Nanobody design against mouse Wdr54

The target was WD repeat-containing protein 54 (Wdr54) from the mouse, and the binder was a nanobody of 119 residues.

Target sequence: MFRRERSIPLRSSAAALSNNLSVLQLPARDLTHFGVVHGPSAQLLSAAPEGVPLAQRQLHVKEGAGVSPPLITQVHWCVLPFRVLLVLTSHRGIQMYESDGSVMVYWHALDSGDASSVQAMFARGIAASVHFICVGTCSGRVLVFDIPAKGPNIVLSEELAGHQTPITDIATERAQGQDGVADMVTADDSGVLCVWRSGPEFTLLTRIPGFGVPCPSVQLWQGIVAAGYGNGQVRLYDASTGALHVQISAHARTISALDLAPEVGKLLSAAEDTFVHIWKLNRNPESGSIEVEHCHGECISDTQVCGARFCDPLGSSFAVTGYDLAEILRFGTV

Starting nanobody: EVQLLESGGGEVQPGGSLRLSCAASGFTFSSYEISWYRQAPGKQREWVSTIRSGGRTNYAESVKGRFTISRDNAKNTLYLQMSSLRAEDTAVYYCARYSDYWSLEMDHWGQGTLVTVKP

Predicted structure:
Amino acid sequence: MFRRERSIPLRSSAAALSNNLSVLQLPARDLTHFGVVHGPSAQLLSAAPEGVPLAQRQLHVKEGAGVSPPLITQVHWCVLPFRVLLVLTSHRGIQMYESDGSVMVYWHALDSGDASSVQAMFARGIAASVHFICVGTCSGRVLVFDIPAKGPNIVLSEELAGHQTPITDIATERAQGQDGVADMVTADDSGVLCVWRSGPEFTLLTRIPGFGVPCPSVQLWQGIVAAGYGNGQVRLYDASTGALHVQISAHARTISALDLAPEVGKLLSAAEDTFVHIWKLNRNPESGSIEVEHCHGECISDTQVCGARFCDPLGSSFAVTGYDLAEILRFGTV
Amino acid sequence: EVQLLESGGGEVQPGGSLRLSCAASGFTFSSYEISWYRQAPGKQREWVSTIRSGGRTNYAESVKGRFTISRDNAKNTLYLQMSSLRAEDTAVYYCARYSDYWSLEMDHWGQGTLVTVKP
């Protein structure tokens, strides 16, 4: 049973963007870091379970970096084996910071492919894959950055071509894998999904065609691709074959966030219909079929949900951001 | 200069108890979050327990109910009361400090004190 806990106040309300909540869990310290975007700024907060913000910081889009509006699309903590970087994507490019947001260590400007172009340029979709950070772009290309164990010598090592519309989200396999290898899923505005395997070069394993509906949010766990769509559906695919196993009419409107509690196989879905749902994922041991069970539904007081994340690996607590809501809502089990 | 000095380690029988101390100097002890870590021979260093400046405590699942962390801010000393000790608790125990709420790594470590639980 989840109960509403003390909220964390925000300086500005969350922007109406999908996946507009990032967390970094610090269970040894009983702390969570939160990141929320509003326009040209991202607010970072460190908070204890009692909900009191213990530290705050703001990040902004890099000044003087082109003519595009200074609008942030996402902020995300990328956890690598040897360091953690905070990554900010915007209409101007990609900014990478030390984990506390205090020092920018890398900047990548988005290039126009056409000198006369009037198209909006932006980056969107952020995930860490082994020692790489992958970032989506509006062209459907995914930029792969090779991250050194120490120092600022970050390099763009690869660009992945698998999408023809803007990337919406990227997620990396949550299960422990072989050293130096991790699977990753990318999603786009047409609902196409691509599953990749990291390595000296990323390899496309599976391409799942869209069906005319955007896919704002994805997760990958134990070979299960979970995708949340603009029509409110959650779909579960086998990552190796691309076969659709489960289709759920989970929400009445666009799914704006998916998250996963990897130790227990719980999936969180959140949508503009003001609901958050928690699902349990399993595979049938005999058939290999993916199965799902509904565990919990929460109505967020007529608030279009922009972001939702579990605050622990067991799925015992979660946090929610909503459009025009100047606080982060928190829920925990008793 | 920040210094953390552990003491109280020794040999003990299974089921026994020990109290570890960590004497702190060179900083305002009461303002900092301090943790105990341990490292068994051939193993990676493992988090044991943390106490926040305001006194809130947290424990690793493997020691919950058996170990108690505490601090005496007047004496600038961190403690770990260990009871119901087991062979798997044999390790060098370290105290360590975080610099602030944003930090992901300890900025200062003690030299460690050895705890041996005899088979």
């Amino acid at each position: 049973m989840f109960r509403r806990e003390r909220s964390i106040p925000l300086r500005s309300s969350a922007a109406a963007l999908s996946n507009n909540l990032s967390v970094l869990q610090l269970p040894a310290r009983d702390l969570t870091h939160f990141g929320v975007v509003h326009g040209p700024s991202a607010q970072l907060l460190s908070a204890a379970p009692e909900g009191v913000p213990l530290a705050q910081r703001q990040l902004h889009v890099k000044e003087g970096a082109g003519v595009s509006p200074p609008l942030i699309t996402q902020v995300h903590w990328c956890v690598l084996p040897f360091r953690v970087l905070l990554v900010l994507t915007s209409h101007r490019g990609i900014q990478m910071y030390e984990s506390d947001g205090s020092v920018m260590v890398y900047w990548h400007a988005l290039d126009s492919g056409d000198a006369s172009s009037v198209q909006a340029m932006f980056a969107r979709g952020i995930a860490a894959s082994v020692h790489f950070i992958c970032v989506g772009t509006c062209s459907g290309r995914v930029l792969v950055f090779d991250i050194p164990a120490k120092g600022p010598n970050i390099v763009l090592s690869e660009e992945l071509a698998g999408h023809q519309t803007p990337i919406t989200d990227i997620a990396t396999e949550r299960a422990q894998g072989q050293d130096g290898v991790a699977d990753m899923v990318t999603a786009d505005d047409s609902g196409v999904l691509c599953v990749w395997r990291s390595g000296p070069e990323f390899t496309l394993l599976t391409r799942i065609p869209g069906f005319g509906v955007p896919c704002p949010s994805v997760q990958l766990w134990q070979g299960i691709v979970a995708a949340g769509y603009g029509n409110g559906q959650v779909r579960l695919y086998d990552a190796s074959t691309g076969a659709l196993h489960v289709q759920i009419s989970a929400h009445a409107r666009t799914i704006s966030a998916l998250d996963l509690a990897p130790e227990v196989g719980k999936l969180l879905s959140a949508a503009e219909d003001t609901f958050v749902h928690i699902w349990k994922l399993n595979r049938n041991p005999e058939s290999g079929s993916i199965e799902v069970e509904h565990c919990h539904g929460e109505c967020i007081s007529d608030t279009q949900v922009c972001g939702a994340r579990f605050c622990d690996p067991l799925g015992s607590s979660f946090a929610v951001t909503g459009y025009d809501l100047a606080e982060i809502l928190r829920f925990g089990t008793v | 200069e920040v210094q953390l000095l552990e003491s109280g380690g020794g040999e003990v029988q299974p089921g026994g108890s020990l109290r570890l101390s960590c004497a702190a100097s060179g900083f305002t002890f009461s303002s900092y979050e301090i943790s105990w870590y341990r490292q068994a021979p051939g193993k990676q260093r493992e988090w044991v327990s943390t106490i926040r400046s305001g006194g809130r405590t947290n424990y690793a699942e493997s020691v919950k109910g058996r170990f108690t962390i505490s601090r005496d801010n007047a004496k600038n000393t961190l403690y770990l009361q260990m009871s119901s000790l087991r062979a798997e608790d044999t390790a060098v125990y370290y105290c360590a400090r975080y610099s602030d709420y944003w930090s992901l790594e300890m900025d200062h470590w003690g030299q460690g004190t050895l705890v041996t639980v005899k088979p």

The site on Wdr54 comprised a short helical turn (P27, A28, R29), nearby strand residues including L26, D30, L31, H33, L44 to S46, L54 to R57 and V84, and loops carrying E50, S99 and D100. Both chains are numbered sequentially, so nanobody positions follow no antibody scheme. Nothing here was measured: the structures were predicted, and every effect on binding was a computational judgment of the modelled interface.

In the starting design, target R29 formed a salt bridge with binder E33 in CDR1, lay against binder Y98, and hydrogen bonded to the CDR3 backbone at D100, Y101 and S103. Binder T50, R52 and N58 in CDR2 bonded to the target backbone from P27 to D30, while framework W47 rested on target A28. In CDR3, W102 sat among target H33, L44 to S46, A55 to R57 and D100, and L104 met target L26, V84 and S99. Each trial made substitutions in the baseline, the best nanobody up to that point, and was compared with it.

1. Y101->E and W102->L, both in CDR3, were together predicted to diminish binding. L102 kept much of the tryptophan's footprint but no longer reached target L44 or R57. E101 retained the contacts with target R29 and L54 and added L31, and both new residues made backbone hydrogen bonds to target H33. Despite some new CDR2 contacts, binder R52 and D100 lost their hydrogen bonds to target R29. A smaller side chain at 102 and a looser hold on R29 were plausible causes, though the substitutions were not tested separately. The starting design remained the baseline.

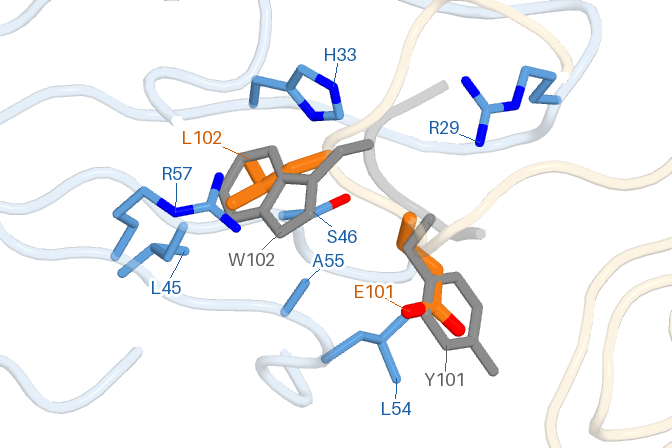
Y101->E and W102->L near target R29, H33, L54 and R57, with old side chains in gray, new ones in orange and target residues in blue. Each close-up shows one of several predicted models, with close polar atoms joined by dashes; some don't hold up in repeat predictions, and the text doesn't count them.

2. With T50->Y and R56->H in CDR2, the design ranked better. T50 had bonded to the backbone of target A28, whereas the longer tyrosine lay against target D30 and hydrogen bonded to it. R56 had formed salt bridges with target D30 and E50 and touched P49; histidine simply rested against E50. Binder W47 also lost its contact with target A28. The pair evidently did not need those salt bridges, perhaps because exposed charge pairs gain little over their interactions with water. Both substitutions were carried forward.

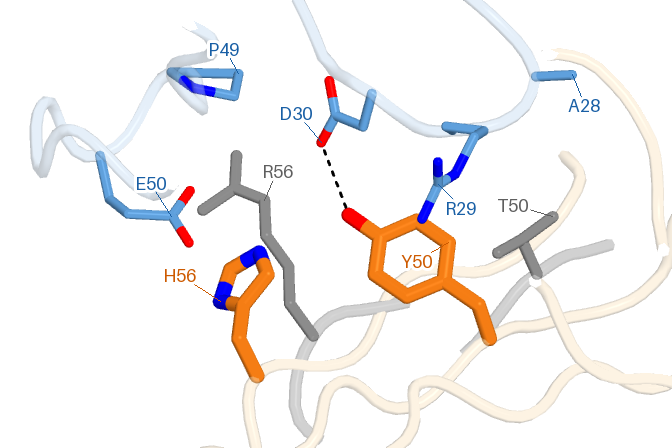
T50->Y and R56->H beside target A28, R29, D30, P49 and E50.

3. The combination of I34->M, Y50->H and L104->I was predicted to boost binding. Position 34 in CDR1 made no lasting target contact with either residue. H50 gave up the tyrosine's hold on target D30 and settled against R29, while binder H56 left target E50 to hydrogen bond with D30. Binder N58 switched its hydrogen bond from target D30 to the P27 backbone, and binder W47 regained target A28. Against these gains, I104 kept only target V84, and binder R52 lost target L31. The rearrangement around the helical turn may have outweighed the losses, but no single substitution could be credited. All three entered the baseline.

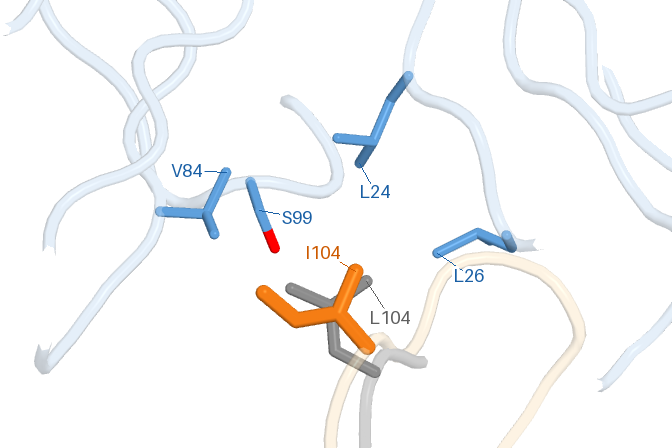
L104->I with target L24, L26, V84 and S99.

4. Pairing M34->I with Y98->W was predicted to be neutral. Tryptophan lay against target R29 as tyrosine had, and residue 34 stayed out of the interface. New contacts from binder H56 to target E50 and from binder Y101 to target A55 brought no evident benefit. The baseline was unchanged.

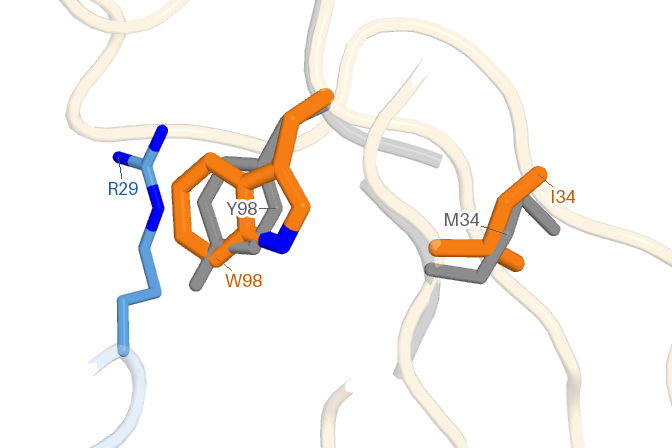
M34->I and Y98->W, with target R29 drawn.

5. Y98->W alone ranked about level with the baseline. The contact with target R29 persisted, and binder H56 gained packing and a hydrogen bond with target E50. Either aromatic ring could offer a flat face to an arginine, which may explain why the larger one added nothing. Y98 was retained.

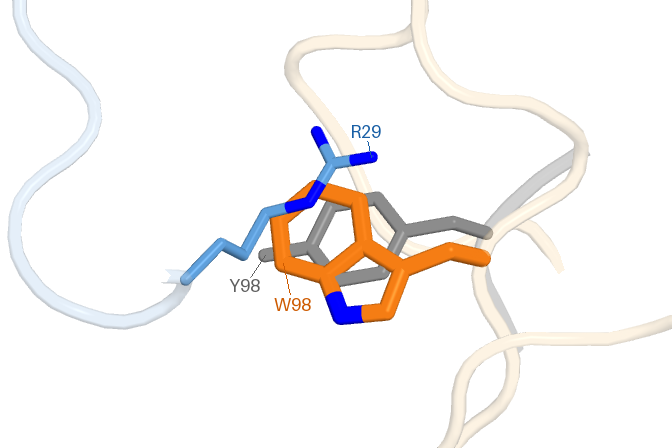
Y98->W next to target R29.

6. Y98->Q together with E105->W was predicted to be strongly deleterious. Glutamine still touched target R29, but without an aromatic face, and the backbone of binder D100 lost its bond to that arginine. E105 had made no steady contact, whereas W105 reached target R83 and V84; binder Y101 also gained target L31 and H33. Added contacts therefore did not ensure a better interface. Poorer enclosure of R29, lost negative charge or strain from a bulky residue in CDR3 could each have contributed. Neither substitution was kept.

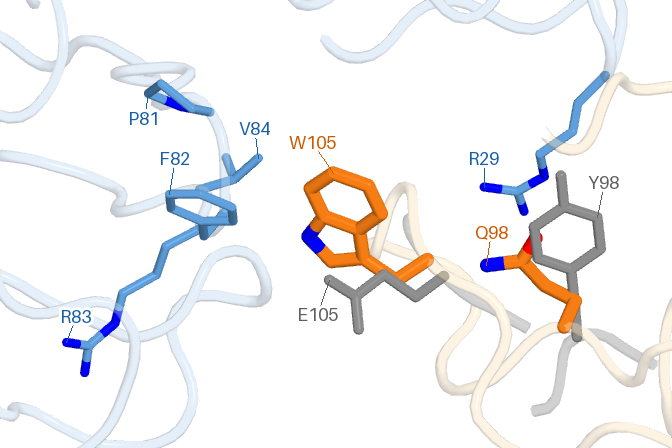
Y98->Q and E105->W with target R29 and P81 to V84.

7. G54->S, I104->L and H108->V were jointly predicted to be slightly helpful. Where isoleucine had touched only target V84, the restored leucine reached L24, L26, V84 and S99. S54 in CDR2 merely grazed target E50, and position 108 had no stable contact before or after. Leucine, which branches farther from the backbone, seemed to fit this largely hydrophobic patch more fully, although its contribution was not isolated. This design became the baseline.

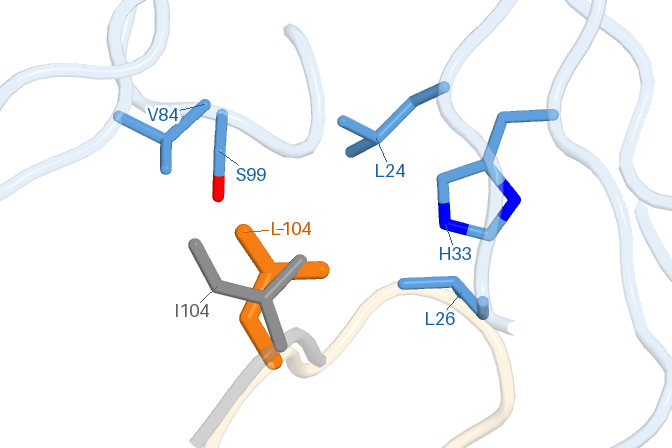
I104->L among target L24, L26, H33, V84 and S99.

8. A design carrying S54->G, D100->N and S103->A ranked about the same. Binder positions 100 and 103 both continued to hydrogen bond to target R29 through their backbones, which probably explained why a charge and a hydroxyl could be spared. Glycine removed only the marginal contact with target E50. The baseline stood.

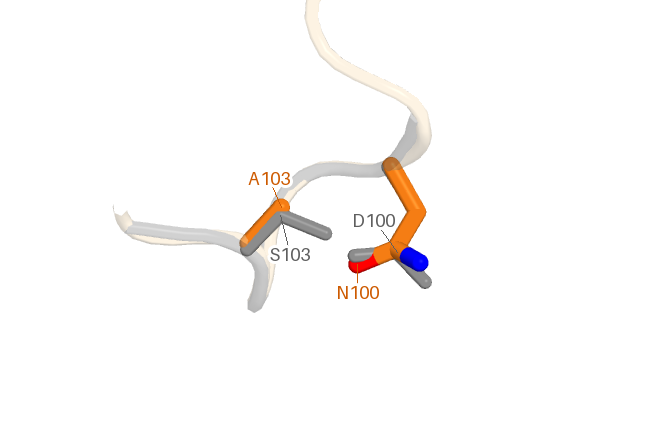
D100->N and S103->A in the binder, with no target residue close enough to be drawn.

9. The reversions M34->I and S54->G were predicted to be harmless, with no gain either. Neither residue at 34 engaged the target, and the faint touch of S54 on target E50 again appeared dispensable. M34 and S54 stayed in the baseline.

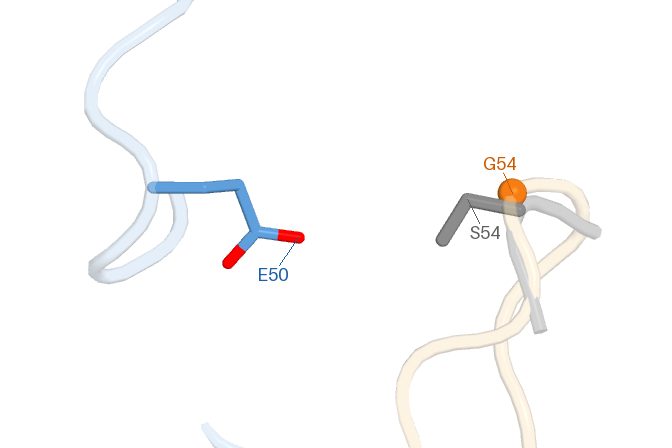
S54->G near target E50.

10. Y98->W, now tried alongside S54, L104 and V108, was predicted to be neutral. The indole took the tyrosine's place against target R29, and no other contact changed. This supported the reading that either ring served, and the substitution was not adopted.

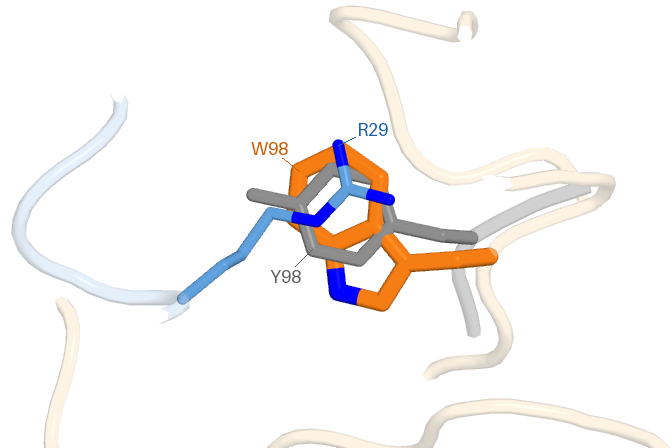
Y98->W and the neighbouring target residue R29.

11. Combining S54->G, S103->A and L104->I left predicted binding essentially unchanged. A103 preserved the backbone bond to target R29, and G54 lost the slight contact with target E50. I104 held target V84 and S99 but not L24 or L26. That this cost nothing evident cautioned against attributing the gain in trial 7 to leucine alone. The baseline was kept.

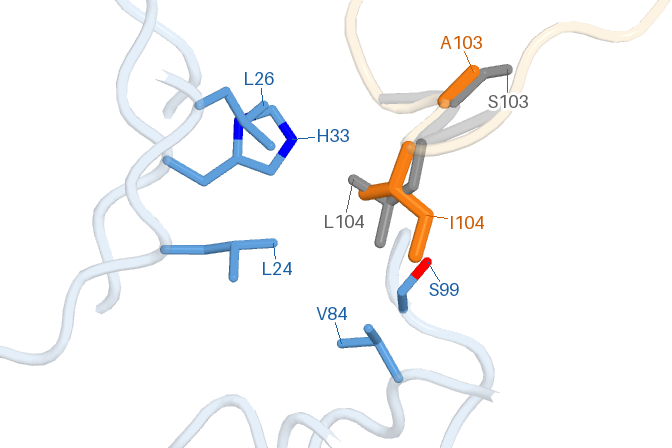
S103->A and L104->I with target L24, L26, H33, V84 and S99.

12. The single CDR3 substitution M106->L ranked slightly better. Neither side chain made steady contact with Wdr54, so the contacts did not explain the result. The less flexible leucine may have helped to support the loop's conformation. L106 was carried forward.

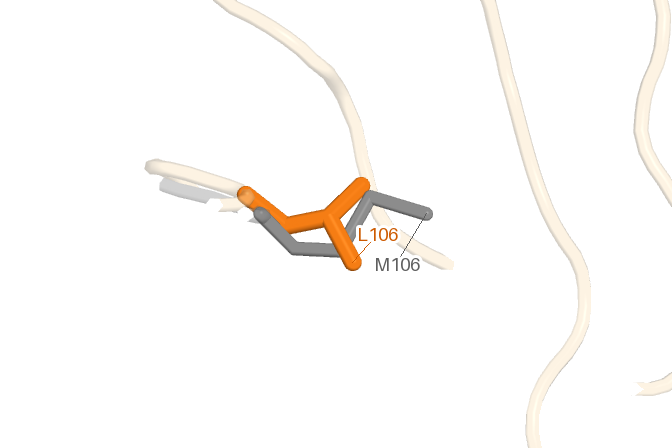
M106->L, with no target residue within drawing range.

13. S54->G with S103->A was predicted to be neither helpful nor harmful. As before, the backbone at 103 bonded to target R29 with either side chain, and only the glancing contact with target E50 disappeared. Both serines remained in the baseline.

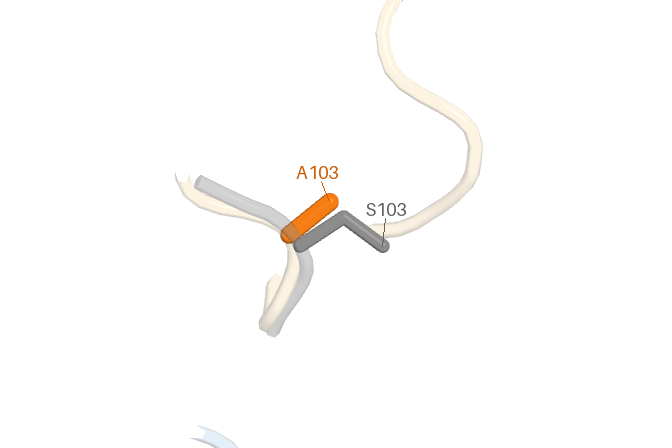
S103->A, with no target residue near enough to show.

14. M34->I and L106->M together were predicted to diminish binding slightly. Neither position had a stable target contact in either form. Because M34->I had appeared in neutral trials and M106->L alone had given a small gain, the return to methionine at 106 was the likelier cause, presumably by an indirect route. The pair was not adopted.

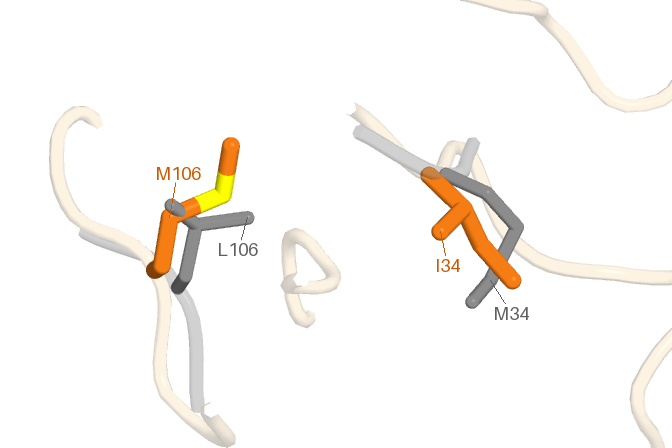
M34->I and L106->M, with no target residue close enough to appear.

The best design overall came from trial 12 and differed from the start by I34->M, T50->H, G54->S, R56->H, M106->L and H108->V. It ranked far better than the starting nanobody, and its interface was predicted with confidence.

Final nanobody: EVQLLESGGGEVQPGGSLRLSCAASGFTFSSYEMSWYRQAPGKQREWVSHIRSSGHTNYAESVKGRFTISRDNAKNTLYLQMSSLRAEDTAVYYCARYSDYWSLELDVWGQGTLVTVKP

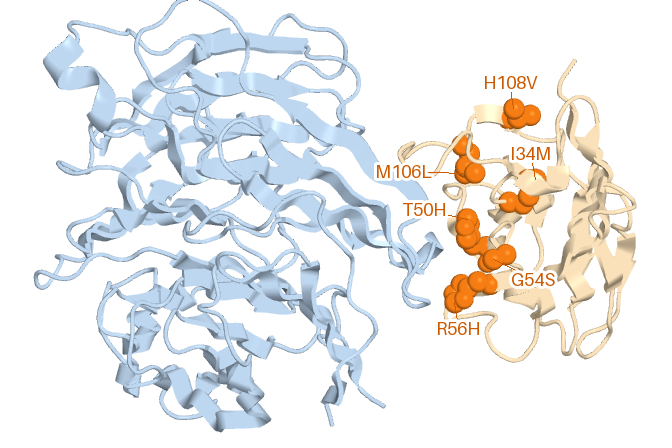
The whole final complex, with Wdr54 in pale blue, the nanobody in pale orange and side chains that differ from the start as orange spheres.

Taken together, the predictions favored a binder that enclosed target R29, with an acidic side chain at binder 33, histidine at 50, an aromatic ring at 98 (tyrosine or tryptophan) and backbone hydrogen bonds from 100, 101 and 103. Around the same turn, binder W47 covered target A28, and binder R52 and N58 bonded to the target backbone. Binder H56 hydrogen bonded to target D30, while binder R52 formed a salt bridge with target E50. Binder E33, W47, R52 and N58 were never varied, so their roles rested on modelled contacts alone.

In CDR3, the favored designs kept Y101 against target L31 and L54, the broad ring of W102 across the target strands, and an aliphatic residue at 104, either leucine or isoleucine, against target V84. Leucine was slightly preferred at 106 without directly contacting the target, and binder positions 34, 54, 100 and 103 tolerated the conservative alternatives tried. The predictions argued against replacing the aromatic pair at 101 and 102 with glutamate and leucine, and most strongly against combining glutamine at 98 with tryptophan at 105. Both of those changes removed aromatic side chains from established contacts and cost hydrogen bonding to target R29.